# Side-chain swaps in a minibinder against a Streptomyces NTF2 family protein

The target is a nuclear transport factor 2 family protein from an unclassified Streptomyces, possibly a single domain of it. The site lies toward its C-terminus, where exposed strands run into short helices and loops.

Target sequence: MSAEGVTQLVLRERQSRERGWYEEMATCFADDSIVQMSWFTGSGADFVRQTRAMAGRGDHAVHRLSPPTVRIDGDRALVELPLVIEWRINTDGVQADLPSPCRSQHRAQRGTDGLWRSARITSIYEQDTLVPVLPGTRLAVDPAELAGYRPSYRFLA

Starting 66-residue minibinder: MIQVTLVTRIHFRQIKPYRLVILEDDDGSVEYILKDDDGVEVARAPDTSFSEAIRTVRRVIPRERR

Structure prediction before any mutation:
Amino acid sequence: MSAEGVTQLVLRERQSRERGWYEEMATCFADDSIVQMSWFTGSGADFVRQTRAMAGRGDHAVHRLSPPTVRIDGDRALVELPLVIEWRINTDGVQADLPSPCRSQHRAQRGTDGLWRSARITSIYEQDTLVPVLPGTRLAVDPAELAGYRPSYRFLA
Amino acid sequence: MIQVTLVTRIHFRQIKPYRLVILEDDDGSVEYILKDDDGVEVARAPDTSFSEAIRTVRRVIPRERR
Repeated sequence: MSAEGVTQLVLRERQSRERGWYEEMATCFADDSIVQMSWFTGSGADFVRQTRAMAGRGDHAVHRLSPPTVRIDGDRALVELPLVIEWRINTDGVQADLPSPCRSQHRAQRGTDGLWRSARITSIYEQDTLVPVLPGTRLAVDPAELAGYRPSYRFLA
Repeated sequence: MIQVTLVTRIHFRQIKPYRLVILEDDDGSVEYILKDDDGVEVARAPDTSFSEAIRTVRRVIPRERR
């Protein structure tokens, strides 16, 4: 069923990313795809390559997905996927969690081979809170160096 | 010279067209920093809590843009 096939596409993309199945992850993208996130804008192929590099540096995020909504019109589909990105980072020797509730919008297309692929992924972040893992621990911050805060926010209307 | 502030939590919010950063200390007191679309700081002030900072910011931002 087309709606289930599109749902499985977006779930498979995130599963393959989290499991380090980068060849599988690459199959989820159309050749001319575009990905827009807080840390990346570029093609799907470049996104896979950069995600692999990120994992190689030990940067980890866990994604908790909620049921998506899917709208299908012929060979095109629009998906809205609610999720929380749970990132554990080390900043100046302090381990901190950065839970980021967000929405990921996928535009998918069915190729002439009958397979669904993502043509565009845009992630829109709603709010973040950086919290040290150990209670009572403090974060050192220079507020002027908070530049680059969520470029994807420019897509909020 | 590097200016470093020690805080317990950092909150990031979007109240379009502004971006809001709230630096929270362990007694609940905060400092909010309001930035425009270009990332330019347009306001900064202390407040007694996260909730008060949110209320203060919402009062000074035009409602029709939310």

All structures and effects reported here come from computation, not measurement. Every swap is in the binder, and each mutant is built on and compared with the best design so far, called the current lead.

## The paired strands and their flanks

Swapping in Gln3Glu/Ile10Tyr/Asp25Leu is predicted to weaken binding. In the starting design, the binder's first strand pairs with the target backbone, Ile10 rests against target Leu130, Leu139 and Val141, and Asp25 forms a salt bridge with target Arg138. The mutant has no reliable pose, but tyrosine may crowd that hydrophobic patch, and leucine cannot pair with a charge.

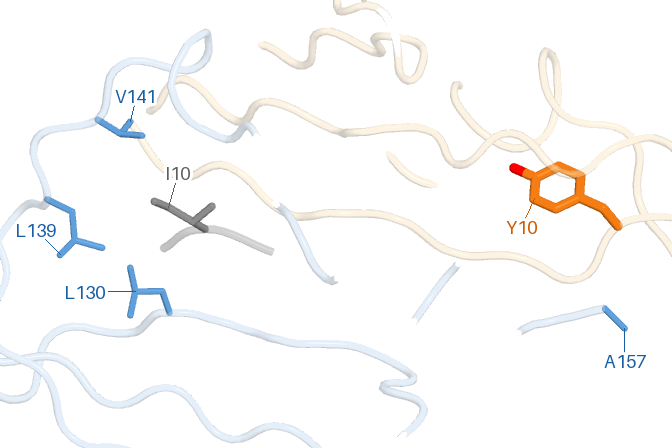
Ile10Tyr overlaid on the earlier pose near target Leu130, Leu139 and Val141, with the old side chain gray, the new one orange and target residues blue. The close-ups each come from a single predicted structure, whose polar contacts are dashed; the text follows the consensus of the predictions, so the two can differ.

If Thr5His/Lys35Tyr is applied, predicted binding goes up. His5 keeps the backbone pairing with target Val141 and adds packing on target Pro143. Where Lys35 only grazed the target, Tyr35 hydrogen-bonds to the backbone of its Pro143 and lies against its Leu146 and Ala147. Rings plausibly suit this largely nonpolar helix, and the mutant becomes the current lead.

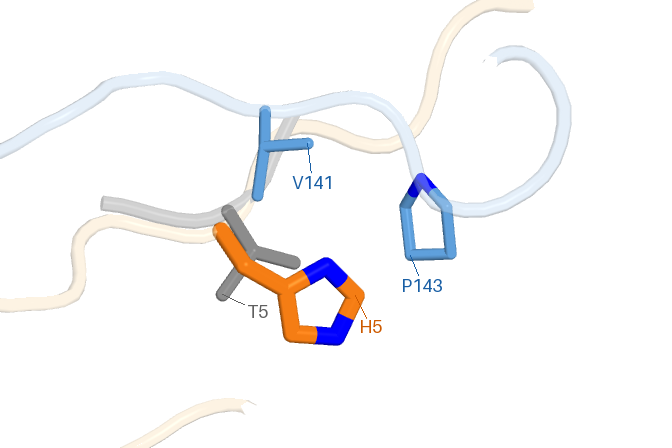
Thr5His beside target Val141 and Pro143.

By the model's reckoning, Gln3Ala/Ile33Met binds far more weakly than the current lead. Both original residues only brush the target around its Pro143, and the mutant cannot be placed with confidence. The contacts do not explain so large a loss.

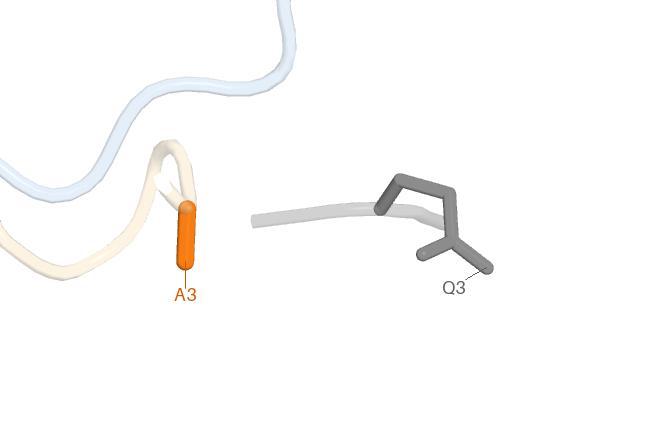
Gln3Ala overlaid on the earlier pose, with no target residue close enough to draw.

For Met1Ser/Gln3Glu/Phe12Leu, the computed consequence is a gain in binding. Ser1 comes just within reach of target Asp142, and Glu3 hydrogen-bonds to that residue through its own backbone. Leu12 retains phenylalanine's contacts with target Asp128 and Pro151 and also reaches target Leu146, suggesting that an aliphatic chain fits well here. Although binder His11 loses a hydrogen bond to target Thr129, all three swaps carry forward.

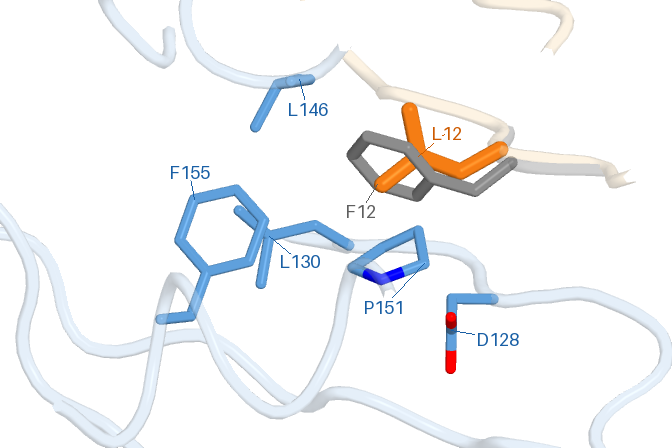
Phe12Leu among target Asp128, Leu130, Leu146, Pro151 and Phe155.

Following Val7Glu/Arg9His/Gln14Leu, the target is expected to be bound far worse. In the lead, Val7 pairs with the backbone of target Leu139, Arg9 lies on target Val131, and Gln14 skims target Tyr125 and Glu126. No dependable pose emerges. Glutamate favors strands less than valine and histidine lacks arginine's reach, so either could disturb the paired edge.

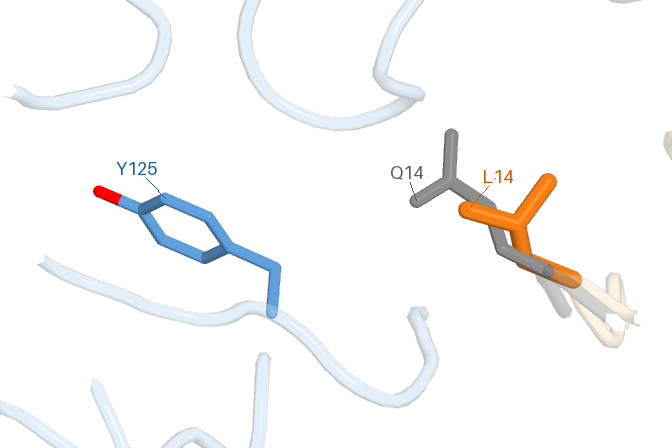
Gln14Leu overlaid on the earlier pose near target Tyr125.

## Around target Arg138 and Leu139

With Leu6Ser/Ile10Val/Asp25Asn, modelled binding is essentially unaffected. Ser6 trades packing on target Arg138 and Ala140 for a side-chain hydrogen bond to the arginine, and Asn25 replaces the salt bridge with a hydrogen bond. The shorter Val10 still packs against target Val141 but no longer against target Leu130 or Leu139. Polar gains may offset the lost packing, and the current lead stays.

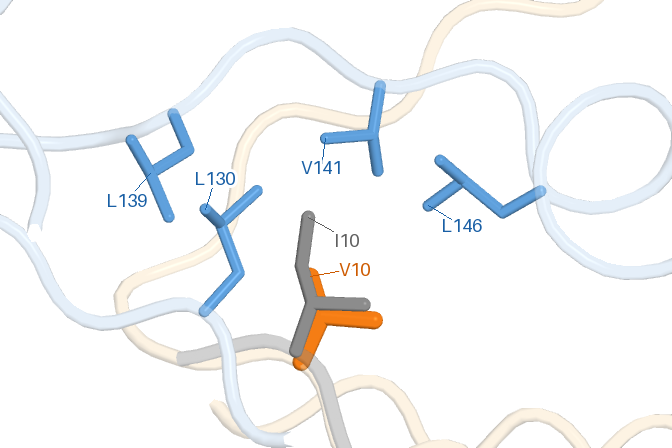
Ile10Val facing target Leu130, Leu139, Val141 and Leu146.

Swapping in Ile2Met/Glu3Asp/Asp25Phe leaves a weaker predicted binder. None of the new residues holds a steady contact with the target. The hydrogen bond from binder position 3 to target Asp142 disappears, as do both the salt bridge and binder Leu6's backbone bond to target Arg138. Unlike asparagine, phenylalanine offers that arginine no hydrogen-bond partner, which may contribute.

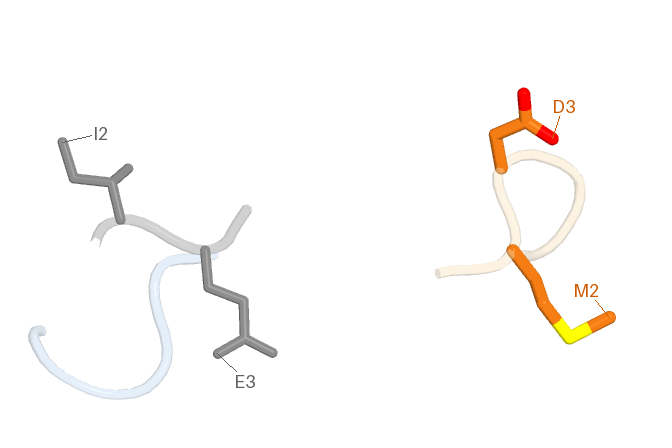
Glu3Asp and Ile2Met, with the old binder overlaid on the new pose and no target residue close enough to draw.

If Glu3Tyr/Arg9Val/Ile10Val is applied, predicted binding falls sharply, and no trustworthy pose remains. The swaps alter the residue bonded to target Asp142 and shorten the side chains covering target Val131 and Leu130. Since Val10 was tolerated earlier, the other swaps, or the combination, are the likelier cause.

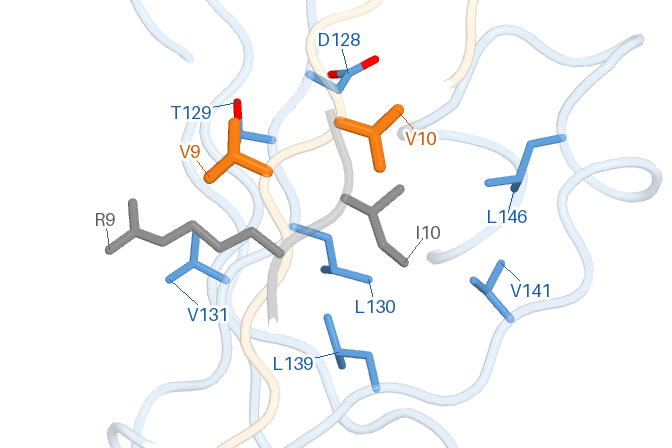
Ile10Val and Arg9Val overlaid on the earlier pose near target Thr129, Leu130, Val131, Leu139 and Val141.

## From target Asp142 to Phe155

By the model's reckoning, Val4Ile/Leu12Met/Arg19Asn is a stronger binder than the current lead. Ile4 settles against target Asp142, where valine made only glancing contacts nearby. Met12 keeps leucine's partners and extends to target Thr129, Ser152 and Phe155, probably because its unbranched, flexible chain reaches farther. Asn19 hydrogen-bonds to the backbone of target Gly148 as well as Ala147, which arginine already bonded. This mutant takes over as the lead.

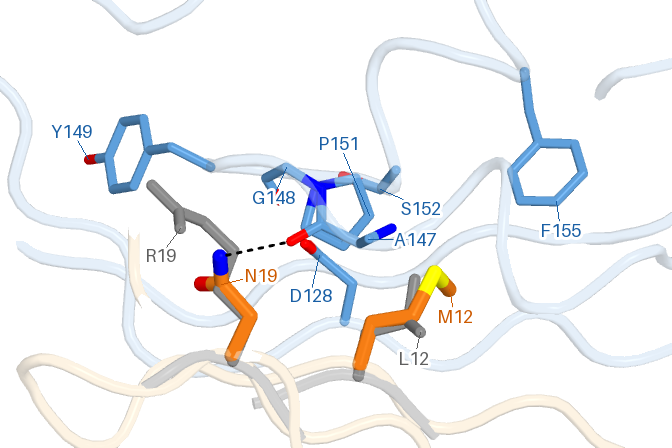
Leu12Met and Arg19Asn near target Asp128, Ala147, Gly148, Pro151, Ser152 and Phe155.

For His5Trp/Leu23Arg/Tyr35Val, the computed consequence is a large loss of binding. All three original residues contact target Pro143, and the mutant has no credible pose. Added bulk, a charge against a nonpolar ring and the removal of tyrosine's hydroxyl are all possible causes.

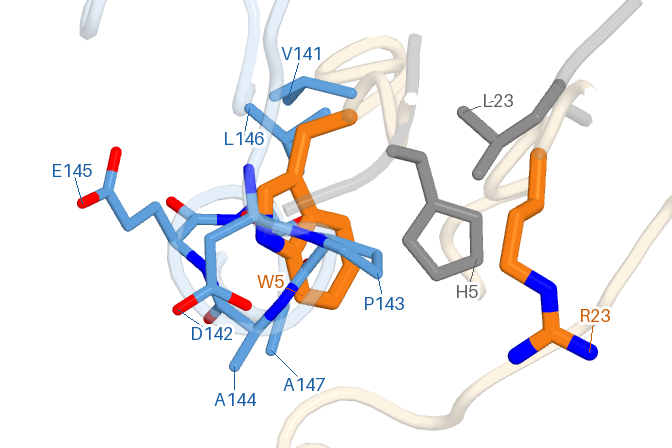
His5Trp and Leu23Arg overlaid on the earlier pose along target Val141 to Ala147.

Following Leu6Phe/Ile10His/Arg44Lys, the target is expected to be bound much less well. The model finds no convincing placement. Arg44 has only a marginal contact with target Pro143, whereas Leu6 packs against target Arg138 and Ala140, and Ile10 occupies the hydrophobic patch. A polar ring in that patch is a reasonable suspect, echoing the Tyr10 mutant.

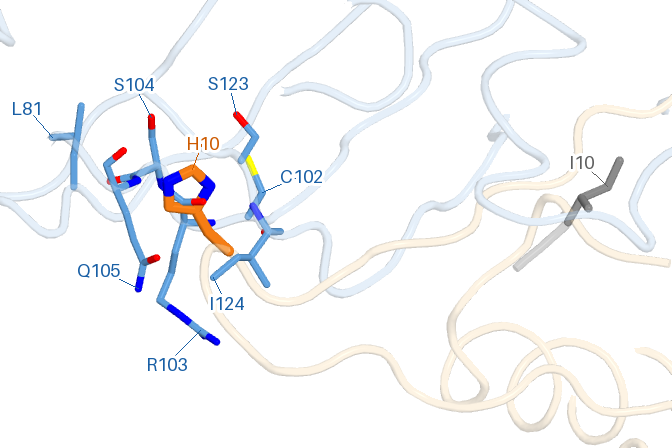
Ile10His overlaid on the earlier pose, with target Leu81, Cys102 to Gln105, Ser123 and Ile124 drawn.

With Leu6Thr/Thr8Ala/Lys16Glu, modelled binding is enhanced. Thr6 keeps the backbone bond and packing with target Arg138 but gives up target Ala140. Ala8 remains peripheral, and Glu16, like lysine, has no steady target contact. Binder Tyr35 gains packing on target Ala144 while binder Leu23 leaves target Pro143. These contacts do not readily explain the gain, though threonine's preference for strands may help. The mutant becomes the current lead.

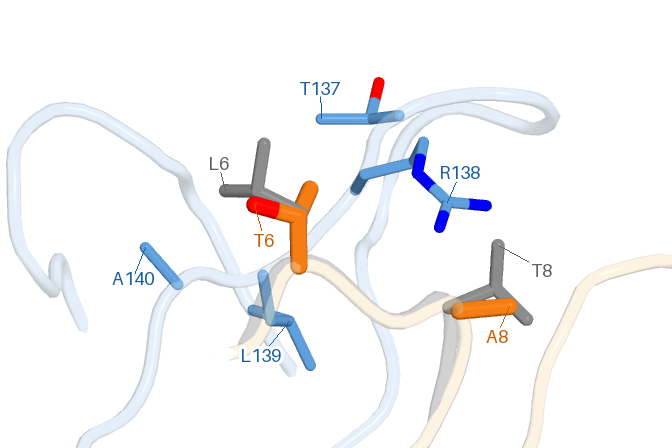
Leu6Thr and Thr8Ala beside target Thr137, Arg138, Leu139 and Ala140.

## The hydrophobic patch and the adjoining helices

Swapping in Ile10Val/Met12Leu is predicted to weaken binding. Both positions keep their backbone pairing, but Val10 loses packing on target Leu130 and Leu139. Leu12 picks up target Tyr149 while giving up target Pro151, Ser152 and Phe155. Shortening both side chains probably leaves this nonpolar surface underfilled.

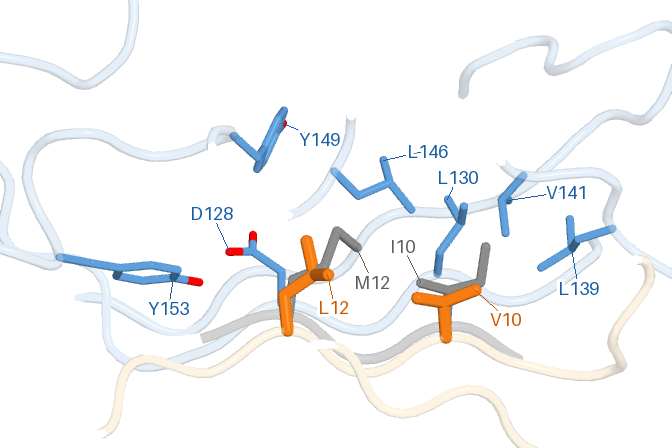
Met12Leu and Ile10Val near target Asp128, Leu130, Leu139, Val141, Leu146 and Tyr149.

If Ala8Leu/Met12Gln is applied, predicted binding drops steeply. The pose shifts: binder Leu8 now pairs with target Leu130, and binder Glu3 replaces His5 opposite target Val141, consistent with the strand slipping by two residues. Gln12 exchanges methionine's packing for hydrogen bonds to the backbone of target Leu146 and Arg150. A new hydrophobic side chain and a polar replacement for methionine may together encourage the slip.

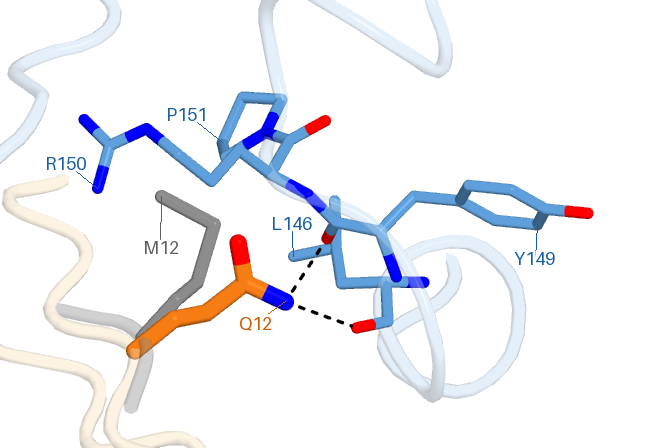
Met12Gln near target Leu146, Tyr149, Arg150 and Pro151, with the old binder overlaid on the new pose.

By the model's reckoning, Ile4Thr/Tyr35Trp binds more weakly than the current lead. Thr4 packs against target Ala140 instead of Asp142. Trp35 still covers target Pro143 and Ala147 and adds target Leu146, but lacks tyrosine's hydrogen bonds to the backbone of target Pro143 and Ala144. This suggests that the hydroxyl matters alongside the ring.

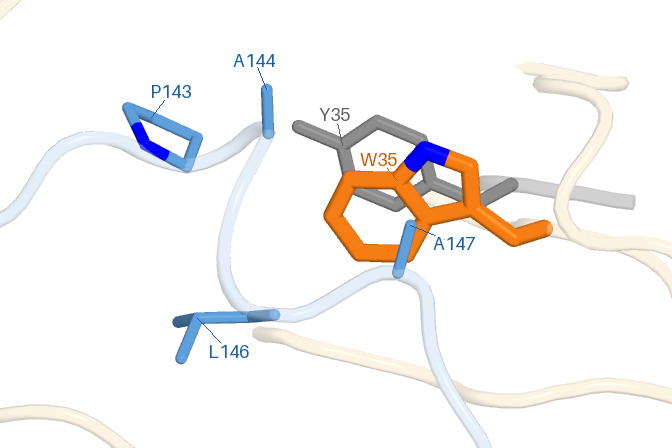
Tyr35Trp against target Pro143, Ala144, Leu146 and Ala147.

For Arg9Ser/Ile10Val/Tyr35Ala, the computed consequence is a large loss. Ser9 gives up arginine's packing across target Thr129 and Val131, Val10 packs only against target Val141, and Ala35 retains only target Ala147. Binder Met12 also withdraws from target Leu146, Pro151 and Ser152. The smaller side chains appear to thin the interface throughout.

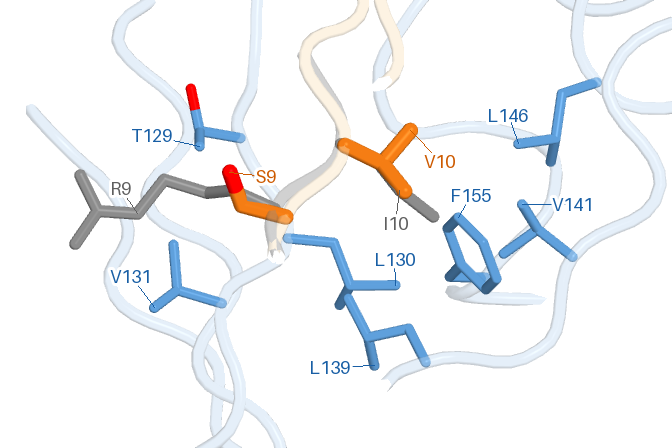
Ile10Val and Arg9Ser near target Thr129, Leu130, Val131, Leu139 and Val141.

Following Glu3Ile/Val21Pro/Tyr35Phe, the target is expected to be bound far worse, with no well-defined pose. Glu3 is peripheral in the lead, but Val21 rests on target Leu146 from the binder's second strand, which proline could distort. Phenylalanine also lacks the hydroxyl with which Tyr35 can bond to the target helix.

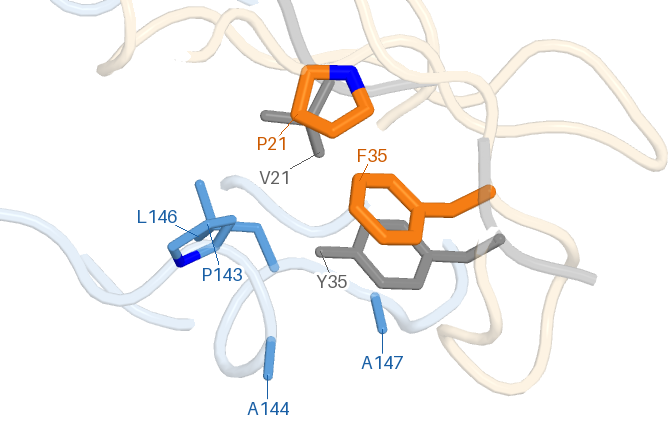
Tyr35Phe and Val21Pro overlaid on the earlier pose near target Pro143, Ala144, Leu146 and Ala147.

With Ile4Val/Arg9Glu/Met12Phe, modelled binding is greatly diminished. Val4 contacts target Ala140 in place of Asp142, and Glu9 keeps target Val131 but loses Thr129. Phe12 holds target Asp128 and Pro151 while losing target Leu146, Ser152 and Phe155. The rigid ring may fit less well than methionine, although the charge reversal at position 9 could also contribute.

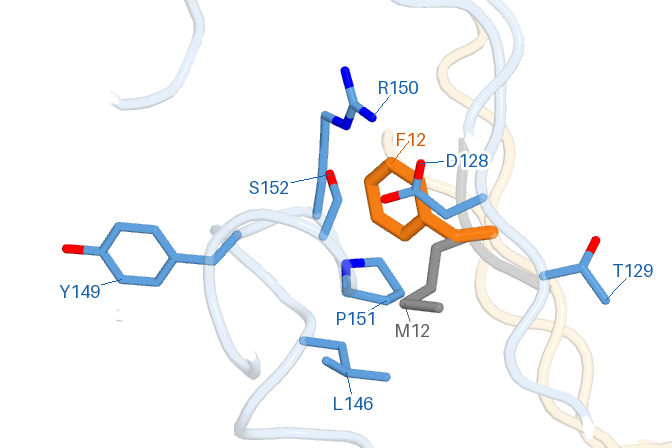
Met12Phe among target Asp128, Leu146, Tyr149, Pro151 and Ser152.

Swapping in His5Phe/Asn19Arg leaves a weaker predicted binder. Phe5 reproduces histidine's contacts with target Val141 and Pro143. Arg19 still lies on target Ala147 but lacks asparagine's bonds to the backbone there and at target Gly148, and binder Tyr35 loses its bond to target Pro143. A short amide may suit this loop better, though neither swap is tested alone.

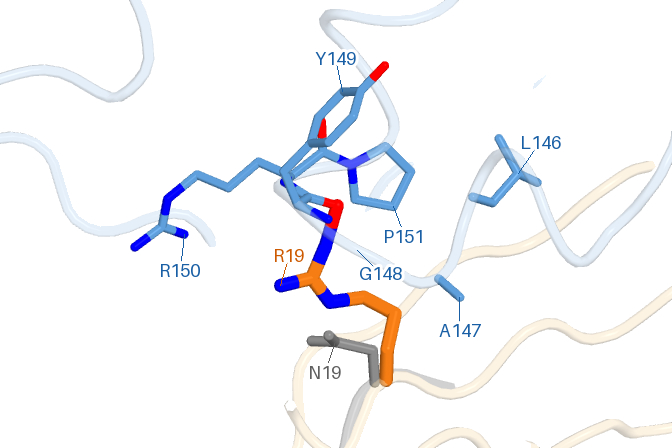
Asn19Arg beside target Leu146 to Pro151.

## The complete interface

The best design overall is the lead that emerged from Leu6Thr/Thr8Ala/Lys16Glu. Relative to the start, it carries Met1Ser/Gln3Glu/Val4Ile/Thr5His/Leu6Thr/Thr8Ala/Phe12Met/Lys16Glu/Arg19Asn/Lys35Tyr. It is predicted to bind far better, with a confidently modelled interface.

Final sequence: SIEIHTVARIHMRQIEPYNLVILEDDDGSVEYILYDDDGVEVARAPDTSFSEAIRTVRRVIPRERR

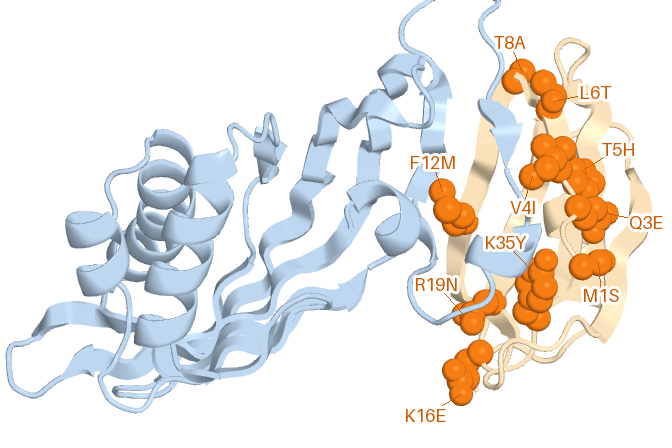
The final complex, with the target pale blue, the binder pale orange and side chains that differ from the start as orange spheres.

Because every mutant combines swaps, preferences at individual positions remain inferences. The predictions favor a binder strand whose positions 5, 7, 10 and 12 pair with the backbone of target Val141, Leu139, Leu130 and Asp128, respectively. Along it, they favor isoleucine at 10 for the hydrophobic patch, flexible methionine at 12 reaching target Pro151 and Phe155, and arginine at 9 across target Thr129 and Val131.

Around the target's Asp142 to Gly148, the preferred binder residues are isoleucine at 4, histidine at 5 and valine at 21 for packing, with tyrosine at 35 and asparagine at 19 to hydrogen-bond to the backbone. Target Arg138 appears best served by polar partners, such as the binder's Asp25 and Asp26.

The predictions argue against rings at binder position 10, a polar residue at 12 combined with a large hydrophobic one at 8, nonpolar residues at 25 and proline in the second strand. They also disfavor replacing Arg9, removing the Tyr35 hydroxyl or shortening several interface side chains at once.